Scientist: What is the target, and where does the binder sit on it?

Colleague: It is a toprim domain-containing protein from Enterobacteriaceae, possibly just one domain of it. The site comprises a helix, the strand edge beside it, nearby loops and the C-terminal region. Every structure and effect here is predicted, and none comes from measurement.

Scientist: The target sequence is: FDPHYDSGSSTWTLGVAEGIENALSVVEATSTPCWAASSAWCLENVTVPDFLLPPPDVNSINFYIWAAKDIANSQGTRAGIEAAQRLQSRMVEFLAKRYPASKLTIEVFEPAQDIPDGKKGIDWNDVLQLTGQDGFPIHWAPECLNQL

The starting design, a 93-residue minibinder, is: MDFLVTAPSREKAVELAAKIALAIAEYNGERAKKGAKGIAVSFFVIEGEKLYIRIRSSSDEVYEENMAGAEKIIRDKMKEVGISLSNLKIKKN

This is the structural model for those sequences.
């Protein structure tokens, strides 16, 4: 799916997730574009080709990173969420440099559900099956910020 | 838990956000190695010179620990970037 540009609000939106099933679950539940990365490493290294980037005068940029919730691996780390946060850091710098006047919303989403006993994790395909679209937190950020 | 930082420039707000994201990733890695049940998850909005930060905990069991860890990271990175702590507003949810 291409990044979405709403010319009325001058808003550009793109999501990324690890794995095709998770990306399709995000698209189905939120109606926002979501790219699939084949691994945590690929997710961390996602780049947007120039012809898909926002127009120069874009008002608002939304970049969503849909991280799965996994138990720690044999090294004691949660590679998926760490990769998502490294991507968040890199994309903040990249987008802010290219779009110095735009509002930037750069969010890592993680499933709210606890990992079920005996499972190694919960991903966005699981969330879709458990809750339908209600478990996808796409509208949380604006409401939170208005309270400050 | 929500934070608002009014930076002296947008460039400083951006620098702060990038450093916080990396520091939270390191924090999460260290806590996972110690067997912590949940991690801190961050989201950012940059509007002008303002950086809005929401920190969530992936498990309610460790919510207070994660909020304390994230707040310390935010304060430390503000100092590192050269943003006075007087520019920090905090709202608990």
């Amino acid at each position: 799916f291409d990044p979405h540009y709403d010319s009325g609000s001058s808003t550009w939106t793109l999501g990324v997730a690890e794995g095709i099933e998770n990306a399709l679950s995000v698209v189905e539940a939120t109606s926002t574009p979501c790219w699939a990365a084949s691994s945590a490493w690929c997710l961390e290294n996602v780049t947007v080709p120039d012809f898909l980037l926002p127009p120069p005068d874009v008002n608002s940029i939304n970049f969503y990173i849909w991280a799965a919730k996994d138990i720690a691996n044999s090294q004691g780390t949660r590679a998926g969420i760490e990769a998502a946060q490294r991507l968040q850091s890199r994309m903040v710098e990249f987008l802010a440099k290219r779009y110095p006047a735009s509002k930037l919303t750069i969010e890592v989403f993680e499933p709210a559900q606890d990992i079920p006993d005996g499972k190694k994790g919960i991903d966005w395909n699981d969330v879709l099956q458990l809750t339908g679209q209600d478990g996808f937190p796409i509208h949380w950020a604006p409401e939170c910020l208005n309270q400050l | 838990m929500d934070f608002l930082v009014t930076a002296p420039s947008r460039e400083k707000a951006v620098e702060l956000a990038a450093k916080i994201a990396l520091a939270i990733a390191e924090y999460n890695g260290e806590r996972a190695k110690k067997g912590a049940k949940g991690i801190a998850v961050s989201f950012f909005v940059i509007e002008g010179e303002k950086l809005y930060i929401r920190i969530r905990s992936s498990s309610d069991e460790v919510y207070e620990e994660n909020m304390a860890g994230a707040e310390k990271i935010i304060r430390d990175k503000m100092k590192e970037v050269g943003i006075s702590l007087s520019n920090l507003k905090i709202k608990k949810n």

Each variant carries replacements in the binder and is compared with the incumbent, the best design so far. Is the target predicted to be bound less tightly after A17V, I24H, A25N and V45W?

Colleague: Yes, far less tightly. On the binder's first helix, A17 grazes target V92, while I24 and A25 graze target Q85. V45, on its second strand, rests against target K103, T105 and L145. The variant cannot be placed reliably, so crowding is only a guess, and no single replacement takes the blame. The starting design stays.

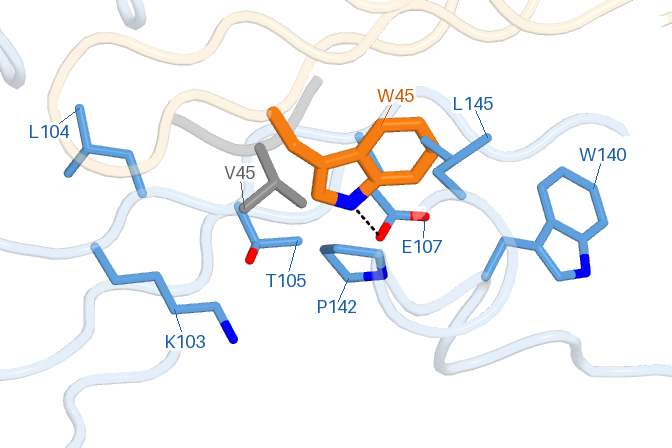
V45W near target K103, T105 and L145, with the old side chain gray, the new one orange and target residues blue. These views use one predicted model apiece and draw its polar contacts as dashes; the discussion ignores those that don't recur across predictions.

Scientist: Good or bad for predicted binding: A21S?

Colleague: Good, and this becomes the incumbent. The first-helix alanine lies against target Q88 and S89. Serine keeps that packing and adds hydrogen bonds to target Q88 and the backbone of Q85 and S89. Nearby contacts shift too, with binder S42 gaining a backbone bond to target V108. A small hydroxyl seems to suit this close, polar surface.

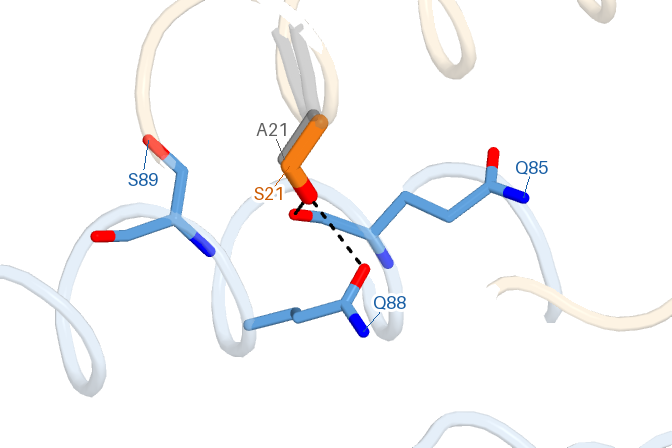
A21S beside target Q85, Q88 and S89.

Scientist: Up, down, or flat: modelled binding after R10V?

Colleague: Down, so arginine stays. From the first helix, it donates hydrogen bonds to the target backbone at Y99, P100 and S102. Valine still touches target P100, but its side chain cannot make those bonds, which probably explains the loss.

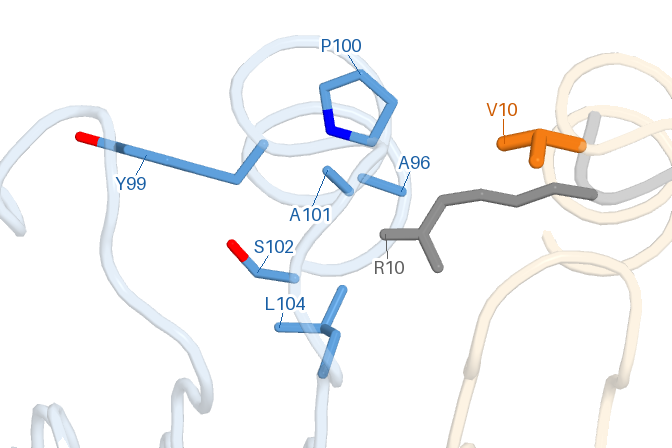
R10V beside target Y99, P100 and S102.

Scientist: Should we expect a looser hold after A17V, A32N, S42L and R56I?

Colleague: Yes, much looser, and the incumbent stands. Besides A17's light contact, first-helix A32 touches target T77 and R78, second-strand S42 hydrogen-bonds to target Q88 and V108, and third-strand R56 lies against target W140. Leucine lacks serine's hydroxyl, but without a dependable model of this complex, the cause remains open.

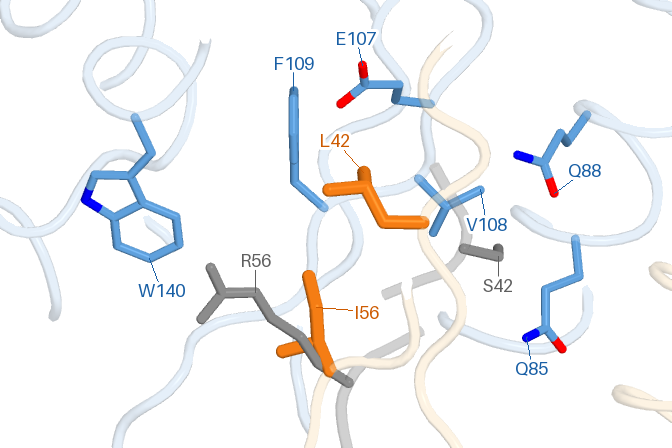
S42L and R56I with target Q88, V108 and W140.

Scientist: Are R10Y, S21K, L22E and S58F together good or bad for computed binding?

Colleague: Very bad, and none is kept. They remove the bonding side chains of R10 and S21, the first-helix leucine against target R86 and S89, and a loop serine that bonds to target K69 and E110. Losing several polar links could matter, but the variant's placement is too uncertain to tell.

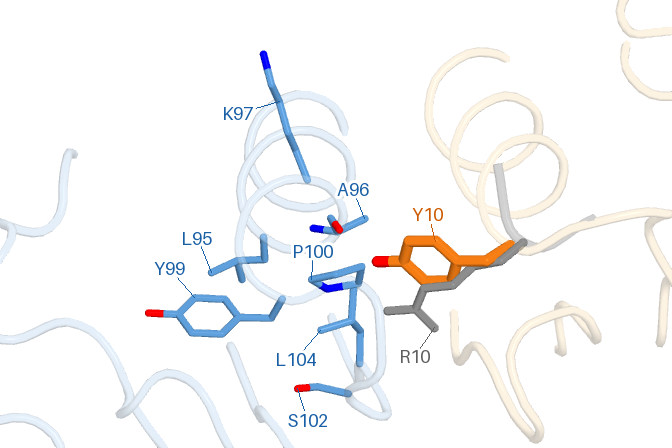
R10Y near target Y99, P100 and S102, with the variant laid onto the earlier design's pose.

Scientist: Does predicted binding go up, down, or stay flat after L4R, S42L, F43Y and I46N?

Colleague: Far down, so the incumbent holds. On the first strand, position 4 loses most of its contact with target L148. On the second, position 42 loses its bonds to target Q88 and V108, and position 43 keeps target E107 but leaves T105 and L145. Position 46 retains its backbone bond to target L104. Weakened strand pairing is plausible, though no replacement is isolated.

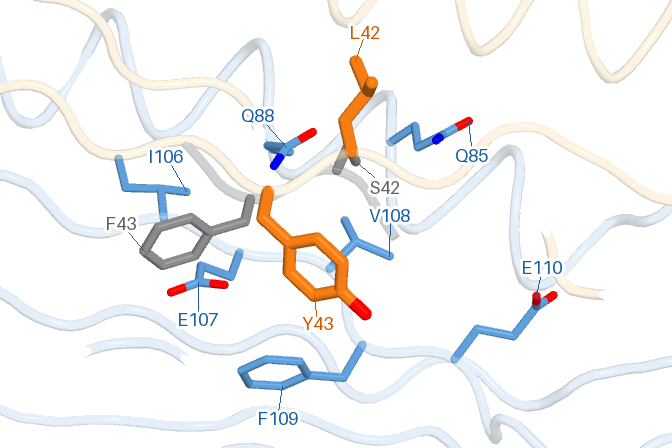
F43Y and S42L with target Q88, E107 and V108.

Scientist: Will the target be bound less tightly after Y52M?

Colleague: No, about equally tightly in the prediction. This third-strand tyrosine touches target L145, and methionine also reaches target P142 and C144. The wider contact brings no clear benefit, so tyrosine remains.

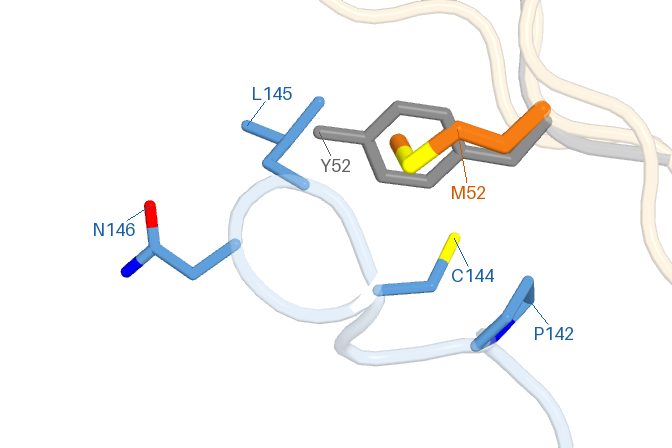
Y52M beside target P142, C144 and L145.

Scientist: Good or bad for modelled binding: A17D, A32M, A40S and V45T?

Colleague: Very bad, and all are dropped. In the incumbent, A17 is near target V92, A32 meets target T77 and R78, second-strand A40 meets target E110, and V45 meets target K103 and T105. Putting a charge beside a hydrophobic valine may be costly, but no trustworthy arrangement emerges to show the new contacts.

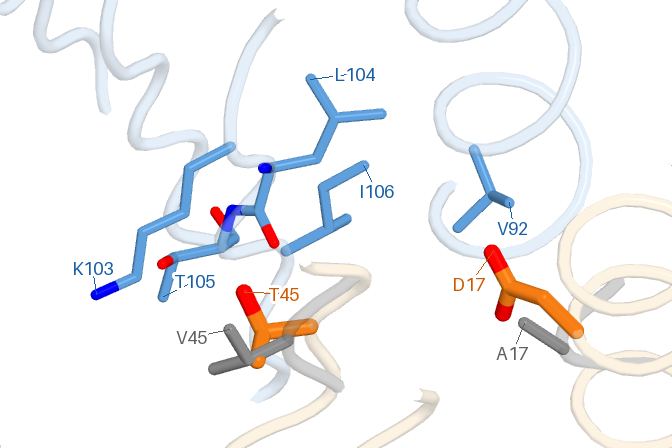
V45T and A17D near target V92, K103 and T105, with the variant superimposed on the earlier design's pose.

Scientist: Up, down, or flat: expected binding after L4W?

Colleague: Sharply down, so leucine stays. It rests on target L148, while tryptophan touches Q147 as well. Elsewhere, some contacts appear, but binder S21 stops packing against target Q88. The large ring may shift how the binder sits, although the local contacts don't explain so large a drop.

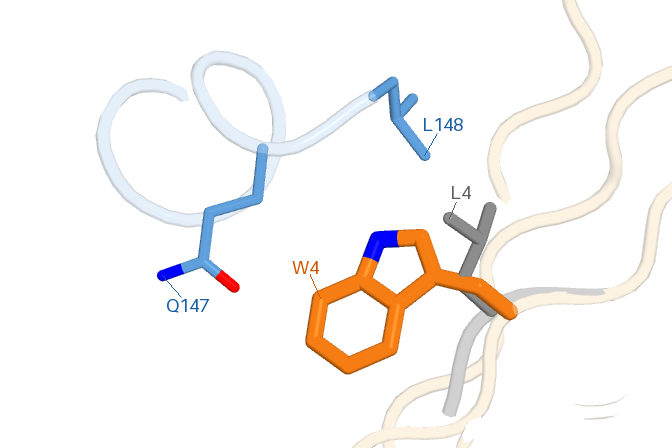
L4W beside target Q147 and L148.

Scientist: Is the computed grip weaker after D2Y?

Colleague: Yes, much weaker, and aspartate is retained. This first-strand position trades contact with target L145 for C144, and binder S21 again loses its packing against target Q88. Either the added bulk or the missing charge could be responsible.

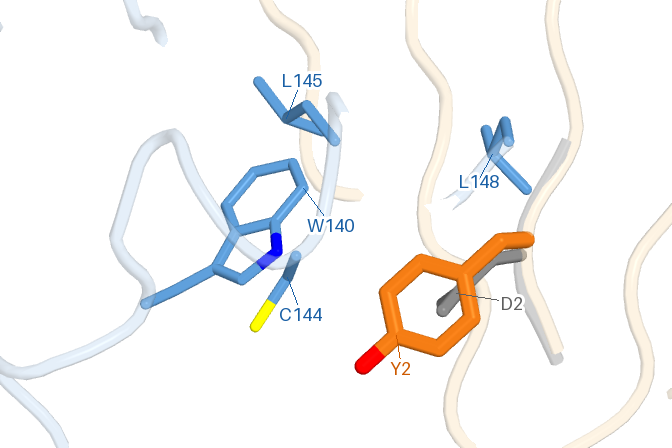
D2Y near target C144, L145 and L148.

Scientist: Is V45F good or bad for predicted affinity?

Colleague: Bad, so valine stays. In the incumbent it touches target K103 and T105, and phenylalanine adds L104 and L145. Yet packing is lost at binder D2, S21 and A32, even as other contacts form. Valine favors strand conformations, and its compact shape may fit this pairing better.

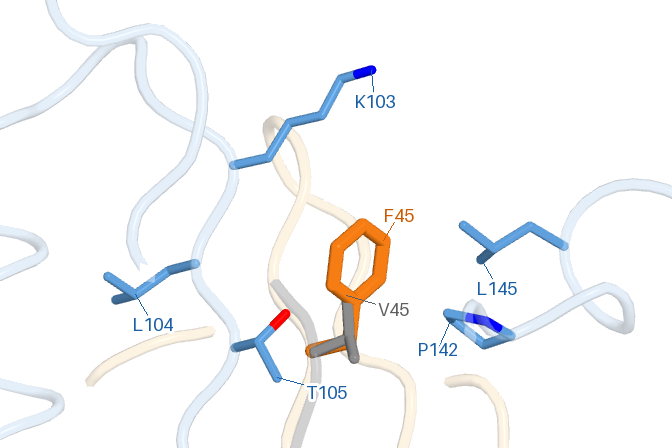
V45F with target K103, L104, T105 and L145.

Scientist: Up, down, or flat: computed binding after L4I, L22I, K33I and V45Y?

Colleague: Steeply down, leaving the incumbent in place. The isoleucines preserve the old contacts: position 4 with target L148, 22 with target R86 and S89, and first-helix 33 with target G76. Tyrosine adds target L145, while binder S21 loses packing against target Q88. That resembles V45F, but the ring cannot be blamed alone.

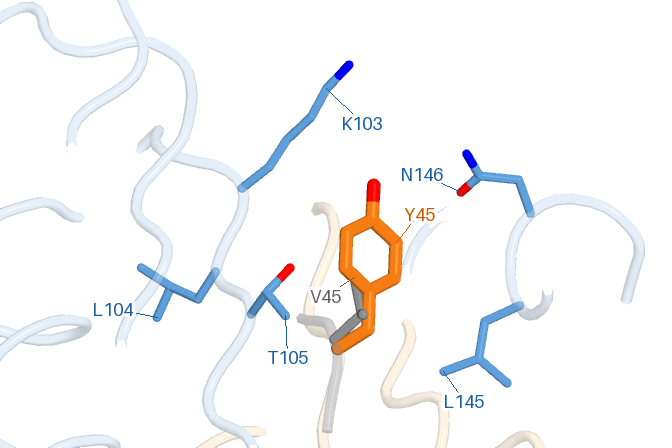
V45Y beside target K103, T105 and L145.

Scientist: Is the target expected to be held less tightly after I39S?

Colleague: No, far more tightly, making this the new incumbent. Isoleucine, early in the second strand, only brushes target I81 and Q85. Serine hydrogen-bonds to target R78 and E110, and the binder's first helix gains packing against target Q85, S89 and V92. The likely benefit is exchanging an underused hydrophobic group for a small polar partner to those charged residues.

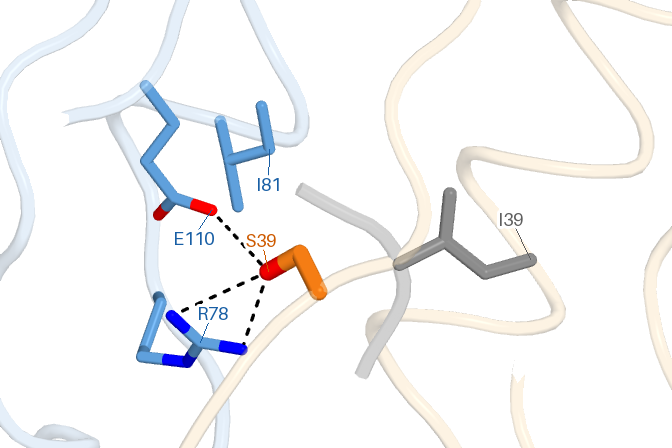
I39S among target R78, I81 and E110.

Scientist: Good or bad for modelled affinity: A17M?

Colleague: Very bad, so alanine is kept. It now sits against target V92, and methionine also reaches target Q88 and I106. However, binder S39 loses its bond to target E110, and A18 and S21 lose some packing. The longer side chain may act as a wedge, consistent with the poor results of the combined variants that enlarge this position.

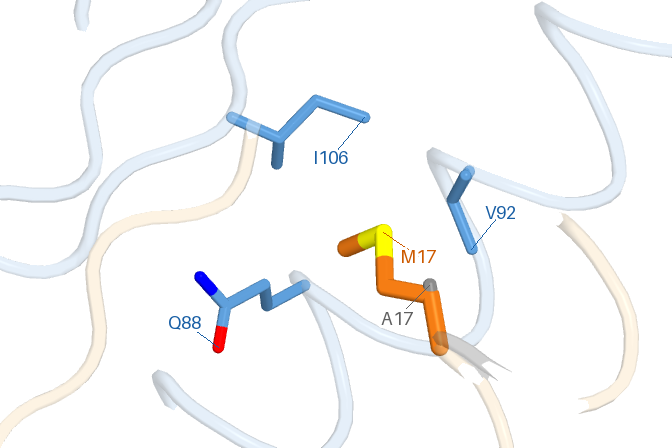
A17M with target Q88, V92 and I106.

Scientist: Up, down, or flat: predicted binding after F3A, Y27W, R31M and F43K?

Colleague: Up, and all four are carried forward. Phenylalanine 43 lies against target T105, E107 and L145, whereas lysine packs against E107 and forms a salt bridge with it. Binder R56 gives up its own bridge to that glutamate. First-strand position 3 only skims target L148 either way, and first-helix positions 27 and 31 make no lasting target contact before or after. The new charge pair is a plausible contributor, but no variant tests it alone.

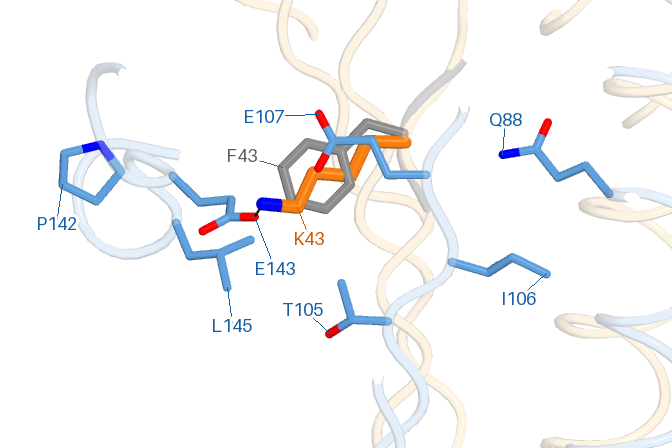
F43K beside target T105, E107 and L145.

Scientist: Which design is best overall?

Colleague: This last one, carrying F3A, S21 from A21S, Y27W, R31M, I39S and F43K. It has a confidently modelled interface and is predicted to bind far better than the start. Its sequence is: MDALVTAPSREKAVELAAKISLAIAEWNGEMAKKGAKGSAVSKFVIEGEKLYIRIRSSSDEVYEENMAGAEKIIRDKMKEVGISLSNLKIKKN

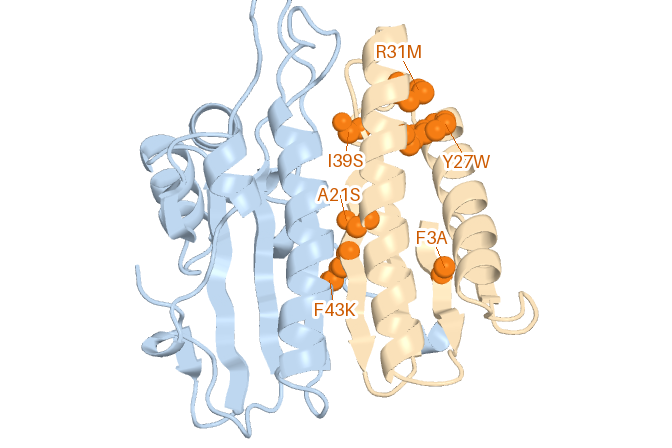
The whole final complex, with the target pale blue, the binder pale orange and side chains that differ from the start as orange spheres.

Scientist: What does this target want from a binder?

Colleague: The predictions favor a strand paired with the target's strand edge, with the backbones of binder S42, F44 and I46 bonding to target V108, I106 and L104 respectively. Alongside it, they favor a closely fitted helix, with a small alanine at 17 against target V92 and arginine at 10 reaching the backbone around target P100.

The clearest gains come from small hydrogen-bonding side chains: serine at 21 for target Q85 and Q88, and serine at 39 for target R78 and E110. Lysine at 43 opposite target E107 looks useful, with less certainty, and position 52 accepts tyrosine or methionine.

The predictions argue against trading away the arginine at 10, enlarging position 17, or putting large aromatic rings at 2, 4 or 45. On this surface, a side chain that touches more of the target often comes with lost contacts elsewhere.